The starting design is a helical minibinder of 94 residues. It rests mainly through its third and fourth helices, and the loop between them, against its target, a DUF2653 domain-containing protein from Bacillaceae.

Target sequence: MKIFFDEQDVANAICVYVADLEGIRPESVQIEFQFNEDDGVSCDVSANHRNLVYFEQQISDAIGFYLDEIHRFSSYSMEIIIGFDEDEGITSEIAFTYS

Starting design: MSRLSIEEARRIAREAAAEPGPLTPDQAEEIKRRIFGVDDEDEESAARRGFRQLVLDIASVAREDLGLRISFRQVVYSAASLIERGLISREALQ

Structure prediction before any mutation:
Amino acid sequence: MKIFFDEQDVANAICVYVADLEGIRPESVQIEFQFNEDDGVSCDVSANHRNLVYFEQQISDAIGFYLDEIHRFSSYSMEIIIGFDEDEGITSEIAFTYS
Amino acid sequence: MSRLSIEEARRIAREAAAEPGPLTPDQAEEIKRRIFGVDDEDEESAARRGFRQLVLDIASVAREDLGLRISFRQVVYSAASLIERGLISREALQ
Repeated sequence: MKIFFDEQDVANAICVYVADLEGIRPESVQIEFQFNEDDGVSCDVSANHRNLVYFEQQISDAIGFYLDEIHRFSSYSMEIIIGFDEDEGITSEIAFTYS
Repeated sequence: MSRLSIEEARRIAREAAAEPGPLTPDQAEEIKRRIFGVDDEDEESAARRGFRQLVLDIASVAREDLGLRISFRQVVYSAASLIERGLISREALQ
């Protein structure tokens, strides 16, 4: 079974994850996606007056956290693939299998 | 019972096509309260597990049977709407 995250879903997951790590509200997190052929998909994150960069592994971790913690998909194994589409921007497909 | 005006019909169509807002933690909690009420706070209850399965089933039908690429937040709001409209009972989630 698969679900699809468009760029807004991915951004929301990152904001929620960063907010949890920093002890702040998700609304206080700002992000900007980047794509280049050398590094692939990345995300510039601004929170608590600090700037950092999330690469695909951190973006995948954020999506996993969001699905597990907020939506409680903890009974499933997840395979998370980050993608880029010129029309839809940053995307993700998440494949669920029962654990 | 009056006829729908043209403006009312356009509003309904526009609302049906509208993208839902972000599915933040606050929005997810609000959805749970609307669907399950205050008497079901156990995330591992059969009803809560059934709702998560409904989300996956809608996503699967949309993608595999209909060829639609529906975002996660659209799937969650659709699942919630089916329950709120009485098209799927809470008992059926078990």

All structures and outcomes here come from computation, not experiment. Each step mutates the current lead, the best design so far. Residues belong to the binder unless marked as the target's.

## Step 1

What comes of mutating Ile6 to Ala, Lys32 to Leu, Arg52 to His and Gln53 to Glu? Arg52 hydrogen-bonds to the backbone of target Arg72, and Gln53 to target Tyr76.

The modelled interface deteriorates. His52 bonds to the backbone of target His71 instead, while Glu53 and the unmutated Leu23 each lose a hydrogen bond. Those losses may outweigh the gains.

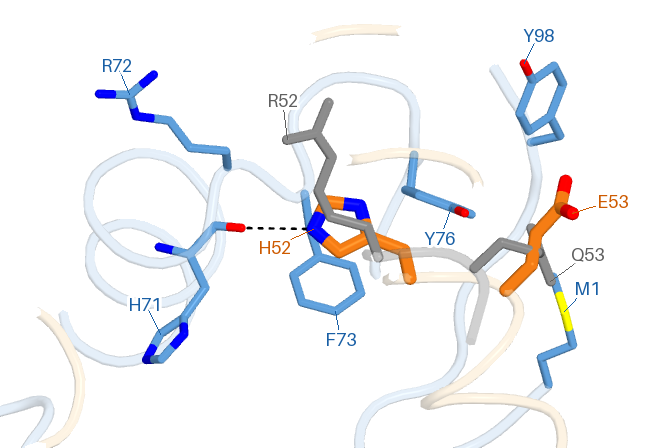
Arg52 to His and Gln53 to Glu (old side chains gray, new orange) near target His71, Arg72 and Tyr76 (blue). These views use one predicted model apiece and draw its polar contacts as dashes; a bond that most other predictions lack is treated as absent in the text.

## Step 2

What about Glu43 to Lys, Ile70 to Lys, Phe72 to Ser and Arg73 to Lys? Phe72 nestles among target Ile3, Phe5, Tyr66 and Leu67, and Arg73 forms salt bridges with target Asp6 and Asp9.

Predicted binding is sharply reduced, and the binder cannot be placed reliably. A likely cause is that serine cannot fill the ring's hydrophobic pocket.

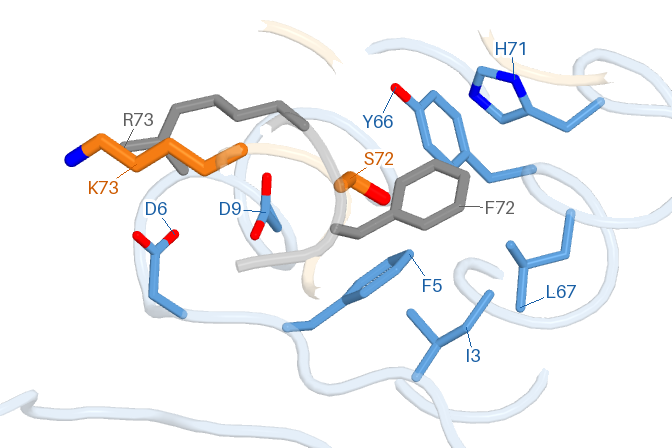
Phe72 to Ser and Arg73 to Lys, with target Phe5, Asp6 and Asp9.

## Step 3

How do Met1 to Pro, Ala28 to Leu, Lys32 to Leu and Arg52 to Asn fare? Ala28 grazes target Ile70 and His71, while Arg52 lies against target Arg72 and Phe73.

The modelled interface improves, and this becomes the current lead. Leu28 rests on target His71, and Asn52 hydrogen-bonds to the backbones of target His71 and Arg72. The larger nonpolar group and the compact amide may both help.

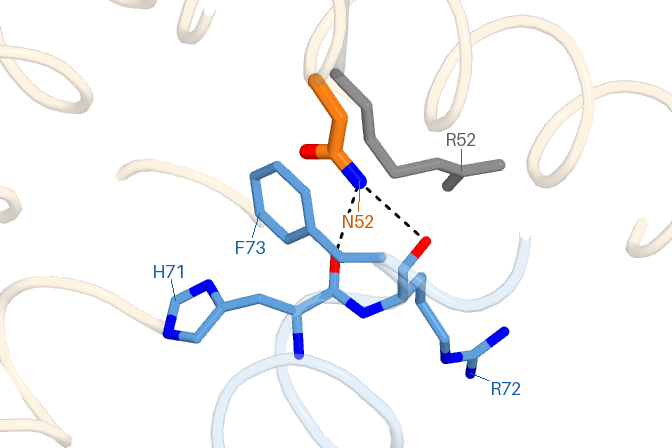
Arg52 to Asn beside target His71, Arg72 and Phe73.

## Step 4

What follows from Pro25 to Tyr, Leu28 to Ser, Arg48 to Trp and Leu56 to Trp? Leu56 sits among target Met1, Ile3, Phe73, Tyr76 and Phe96.

Predicted binding is greatly reduced. Trp56 misses target Phe96, Ser28 leaves target His71, and Gln53 loses its hydrogen bond. Tryptophan may be too bulky for leucine's place.

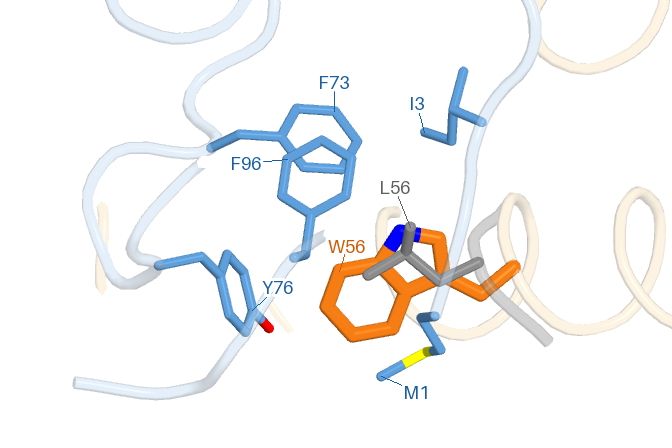
Leu56 to Trp among target Ile3, Phe73, Tyr76 and Phe96.

## Step 5

And Leu32 to His, Arg48 to Tyr, Asn52 to Arg and Arg69 to His? Arg69 lies on target Phe4 and pairs with target Glu88 and Glu93.

The modelled interface deteriorates badly. Tyr48 gains a bond to the backbone of target Ile70, but His69 lacks the salt bridges and Arg52 lacks the bond to target His71, which may cost more.

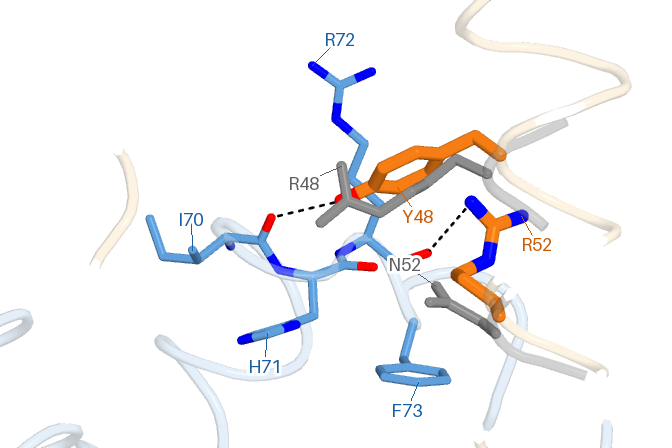
Asn52 to Arg and Arg48 to Tyr along target Ile70 through Phe73.

## Step 6

What do Leu23 to Asn, Arg48 to His, Asn52 to Asp and Arg73 to Thr do? Leu23's backbone bonds to target Asn12, Asn52 to the target's backbone, and Arg73 to its aspartates.

They reduce predicted binding steeply. Thr73 still hydrogen-bonds to target Asp9 but forms no salt bridges, and the bonds from positions 23 and 52 disappear. Aspartate's side chain cannot donate to backbone carbonyls, which probably contributes.

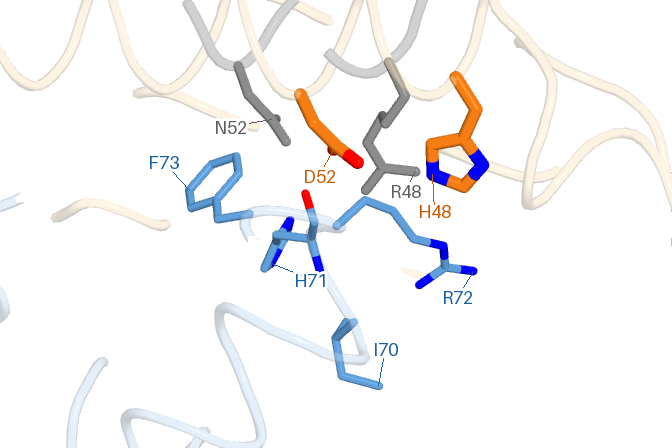
Asn52 to Asp and Arg48 to His near target His71, Arg72 and Phe73.

## Step 7

How does the design respond to Ala9 to Leu, Gln53 to Ala, Arg69 to Phe and Ile70 to Thr? Gln53 bonds to target Tyr76, and Arg69 to target Glu88 and Glu93.

Predicted binding is much reduced, with no dependable arrangement of the complex. Removing those polar contacts is a possible cause.

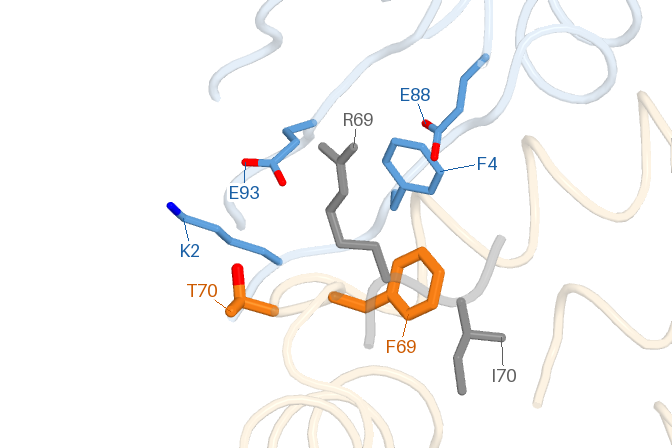
Arg69 to Phe and Ile70 to Thr, overlaid on the lead's pose near target Phe4, Glu88 and Glu93.

## Step 8

What results from Pro25 to Asp, Arg48 to His, Arg49 to Glu and Leu56 to Met? Pro25 touches target Asn12 and Val16, and Leu56's partners include target Ile3.

The modelled interface deteriorates. Asp25 gains a hydrogen bond to target Tyr66, but Met56 loses target Ile3 and Leu23 loses its backbone bond. Branched leucine may fit better than methionine.

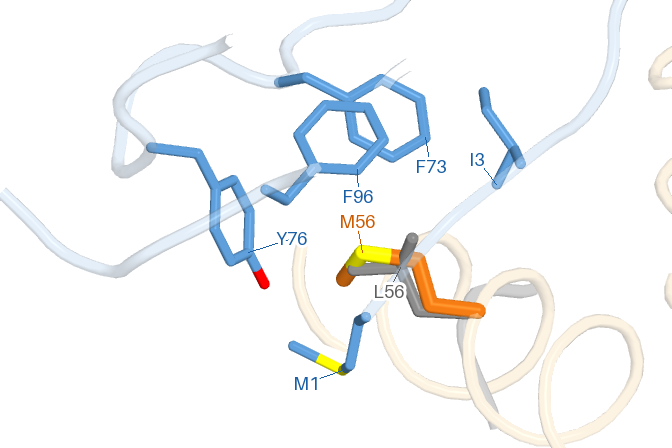
Leu56 to Met among target Met1, Ile3 and Phe96.

## Step 9

What happens with Arg69 to Glu, Ile70 to Tyr, Ser71 to Gln and Arg73 to Met? Both arginines pair with target carboxylates, and Ser71 touches target Asp6.

The reduction in predicted binding is large, and the binder's placement becomes uncertain. Exchanging positive charges for a negative one probably suits this acidic surface poorly.

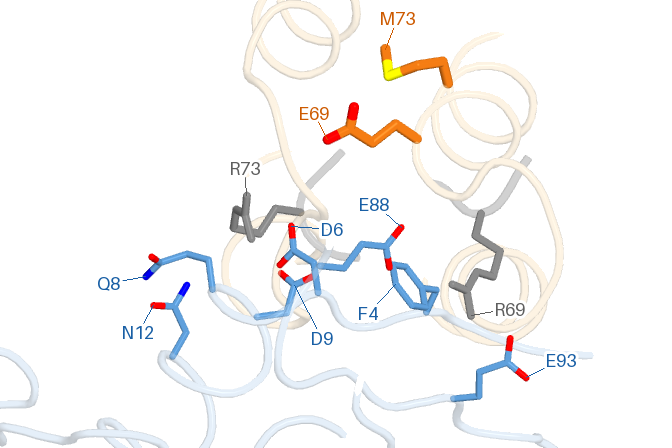
Arg73 to Met and Arg69 to Glu, overlaid on the lead's pose near target Asp6, Asp9 and Glu88.

## Step 10

Where do Arg48 to Leu, Gln53 to Glu, Arg63 to Lys and Ile70 to Met take the design? Arg48 touches target His71 and Arg72, Gln53 bonds to target Tyr76, and Arg63 pairs with target Glu93.

Predicted binding is essentially unchanged, so the current lead stays. Leu48 keeps the same neighbours, while positions 53 and 63 lose their bonds and Asn52 loses its bond to target Arg72. These links seem dispensable in this combination.

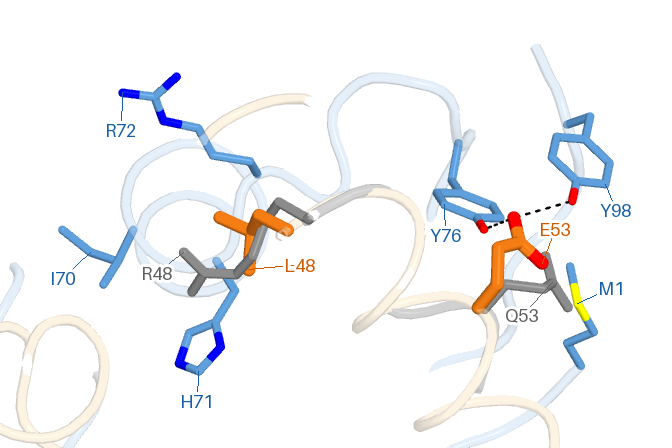
Arg48 to Leu and Gln53 to Glu, with target His71, Arg72 and Tyr76.

## Step 11

What of Leu56 to Ser, Arg63 to Trp, Arg69 to Tyr and Ser71 to Arg? Leu56 covers the patch around target Phe73, and the arginines meet target glutamates.

The modelled interface deteriorates severely, leaving no trustworthy pose. Losing hydrophobic cover and charge pairing together could explain it.

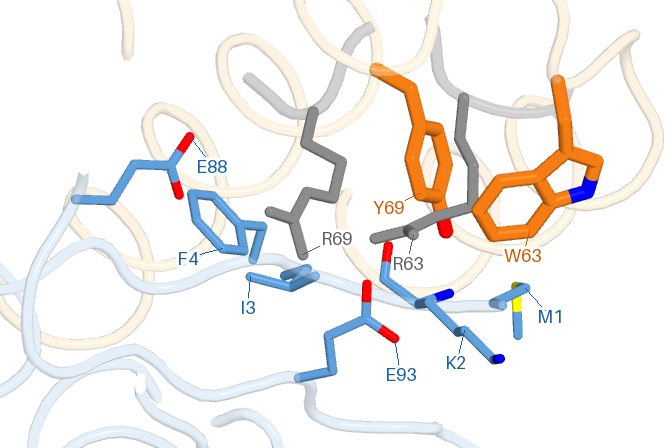
Arg63 to Trp and Arg69 to Tyr, overlaid on the lead's pose near target Lys2, Phe4 and Glu93.

## Step 12

How about Leu23 to Arg, Asp26 to Glu, Ser60 to Glu and Ile70 to Leu? Leu23's backbone bonds to target Asn12, Asp26 lies near target Glu27, and the others only brush the target.

Predicted binding is improved, and all four mutations join the current lead. Arg23 keeps the backbone bond and reaches target Gln8, which may help. Yet Glu26 still faces a like charge and Arg63 loses its salt bridge, so the contacts explain the gain only partly.

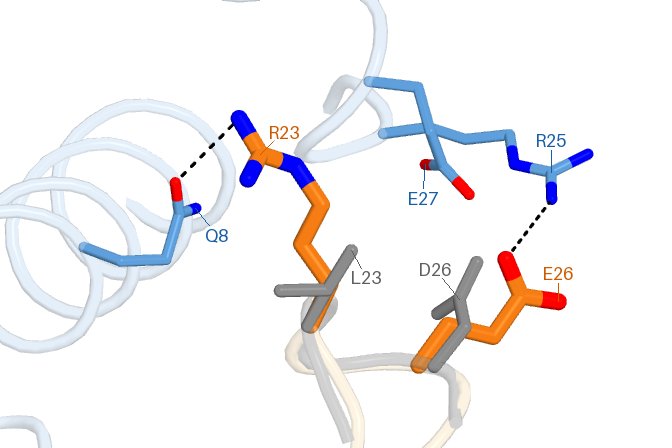
Leu23 to Arg and Asp26 to Glu near target Gln8, Arg25 and Glu27.

## Step 13

What is the effect of Arg23 to Gln, Leu32 to Gln, Asn52 to Lys and Phe72 to His? Arg23 touches target Gln8, and Phe72 occupies its hydrophobic pocket.

Predicted binding is strongly reduced, despite new hydrogen bonds to target His71 and Ser75. His72 keeps its backbone bonds but loses target Tyr66 and Leu67, suggesting that a smaller, polar ring fills the pocket poorly.

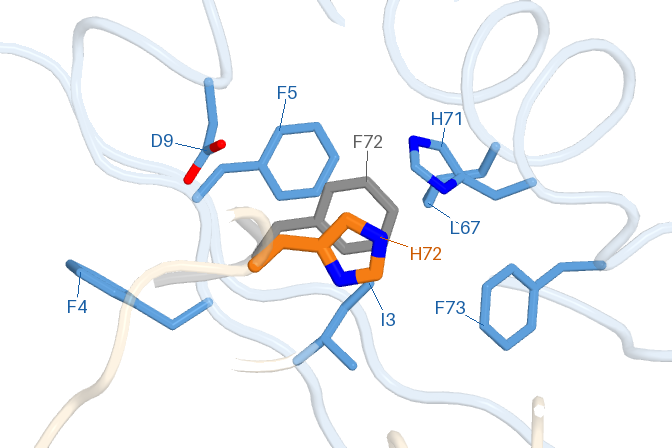
Phe72 to His among target Ile3, Phe5, Leu67 and His71.

## Step 14

How do Leu32 to Met, Arg49 to Lys, Asn52 to Leu and Phe72 to Asn turn out? Asn52 bonds to the target's backbone, and Phe72 contacts target Ile3, Phe5 and Leu67.

The modelled interface deteriorates greatly, and no convincing complex emerges. A polar group in the pocket and a nonpolar one facing the backbone are both plausible causes.

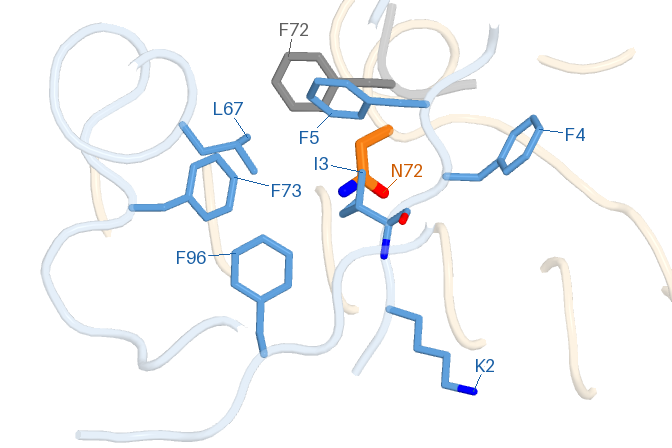
Phe72 to Asn, overlaid on the lead's pose among target Ile3, Phe5 and Leu67.

## Step 15

What do Arg23 to Lys, Leu32 to Ile, Asp39 to Ile and Arg63 to Lys bring? Only Arg23 has substantial contacts, with target Gln8 and Asn12.

Predicted binding is sharply reduced, and the binder's position is left in doubt. The earlier contacts do not explain so large an effect.

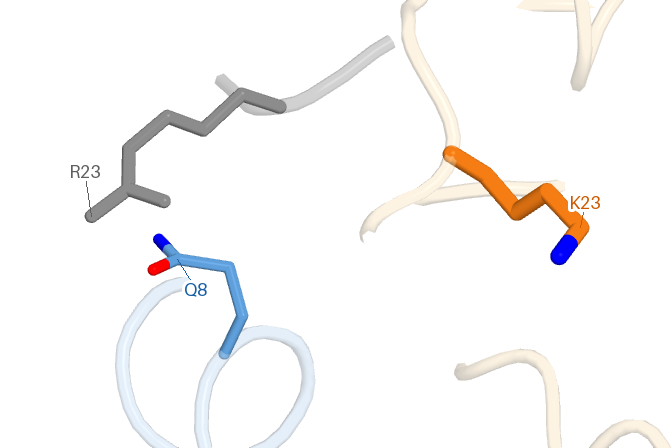
Arg23 to Lys, overlaid on the lead's pose beside target Gln8.

## Step 16

What happens after Glu26 to Asp, Arg49 to Pro, Leu56 to Phe and Ala59 to Ile? Leu56 sits in its hydrophobic patch, and Ala59 skims target Lys2 and Ile3.

The modelled interface deteriorates. Phe56 keeps leucine's partners, Ile59 meets target Ile3 and Asp26 pairs with target Arg25, but Arg23 leaves target Gln8 and Gln53 loses its bond. Proline may strain the third helix, or the added bulk may shift it.

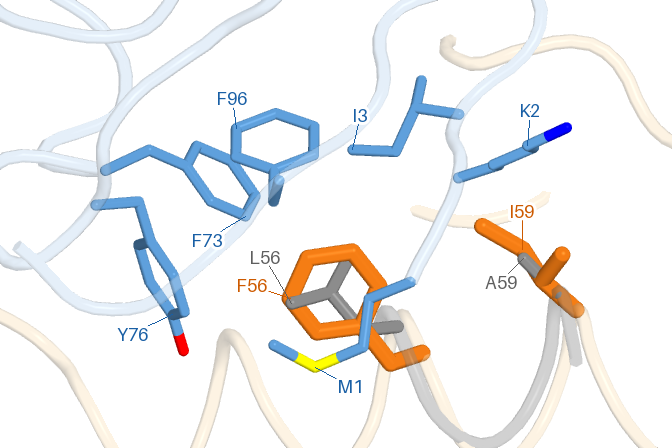
Leu56 to Phe and Ala59 to Ile near target Ile3, Phe73 and Tyr76.

## What the target wants

The best design comes from step 12 and also carries the mutations of step 3. Its modelled interface is confidently placed and greatly improved over the start.

Final design: PSRLSIEEARRIAREAAAEPGPRTPEQLEEILRRIFGVDDEDEESAARRGFNQLVLDIAEVAREDLGLRLSFRQVVYSAASLIERGLISREALQ

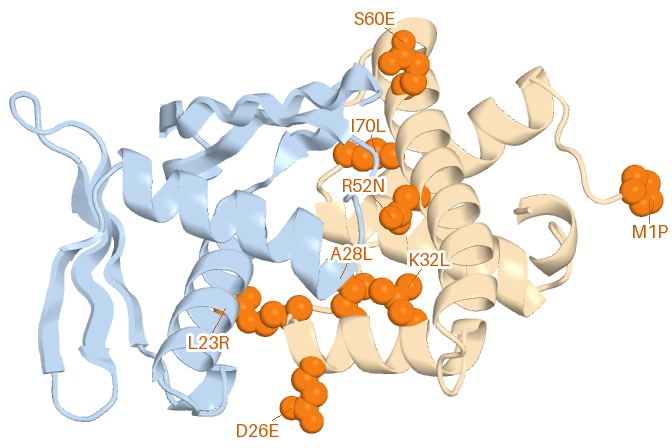
The final complex, with the target pale blue, the binder pale orange and side chains that differ from the start as orange spheres.

Because mutations come in groups, each position's role is an inference. The predictions favor two hydrophobic anchors: Phe72 in the pocket around target Phe5 and Leu67, with its backbone bonded to target Phe4, and the medium-sized Leu56 against target Ile3, Phe73 and Phe96. Beside them, they favor Arg73 facing target Asp6 and Asp9, and Arg69 over target Phe4, although Arg69's salt bridges are absent from the final model. The gains come with a short hydrogen-bond donor, Asn52, facing the target's backbone, along with Leu28 on target His71 and Arg23 reaching target Gln8.

The predictions disfavor small or polar replacements for either anchor, bulky rings at position 56, and removal of Arg69 or Arg73. New hydrogen bonds elsewhere do not appear to make up for disturbing these central contacts.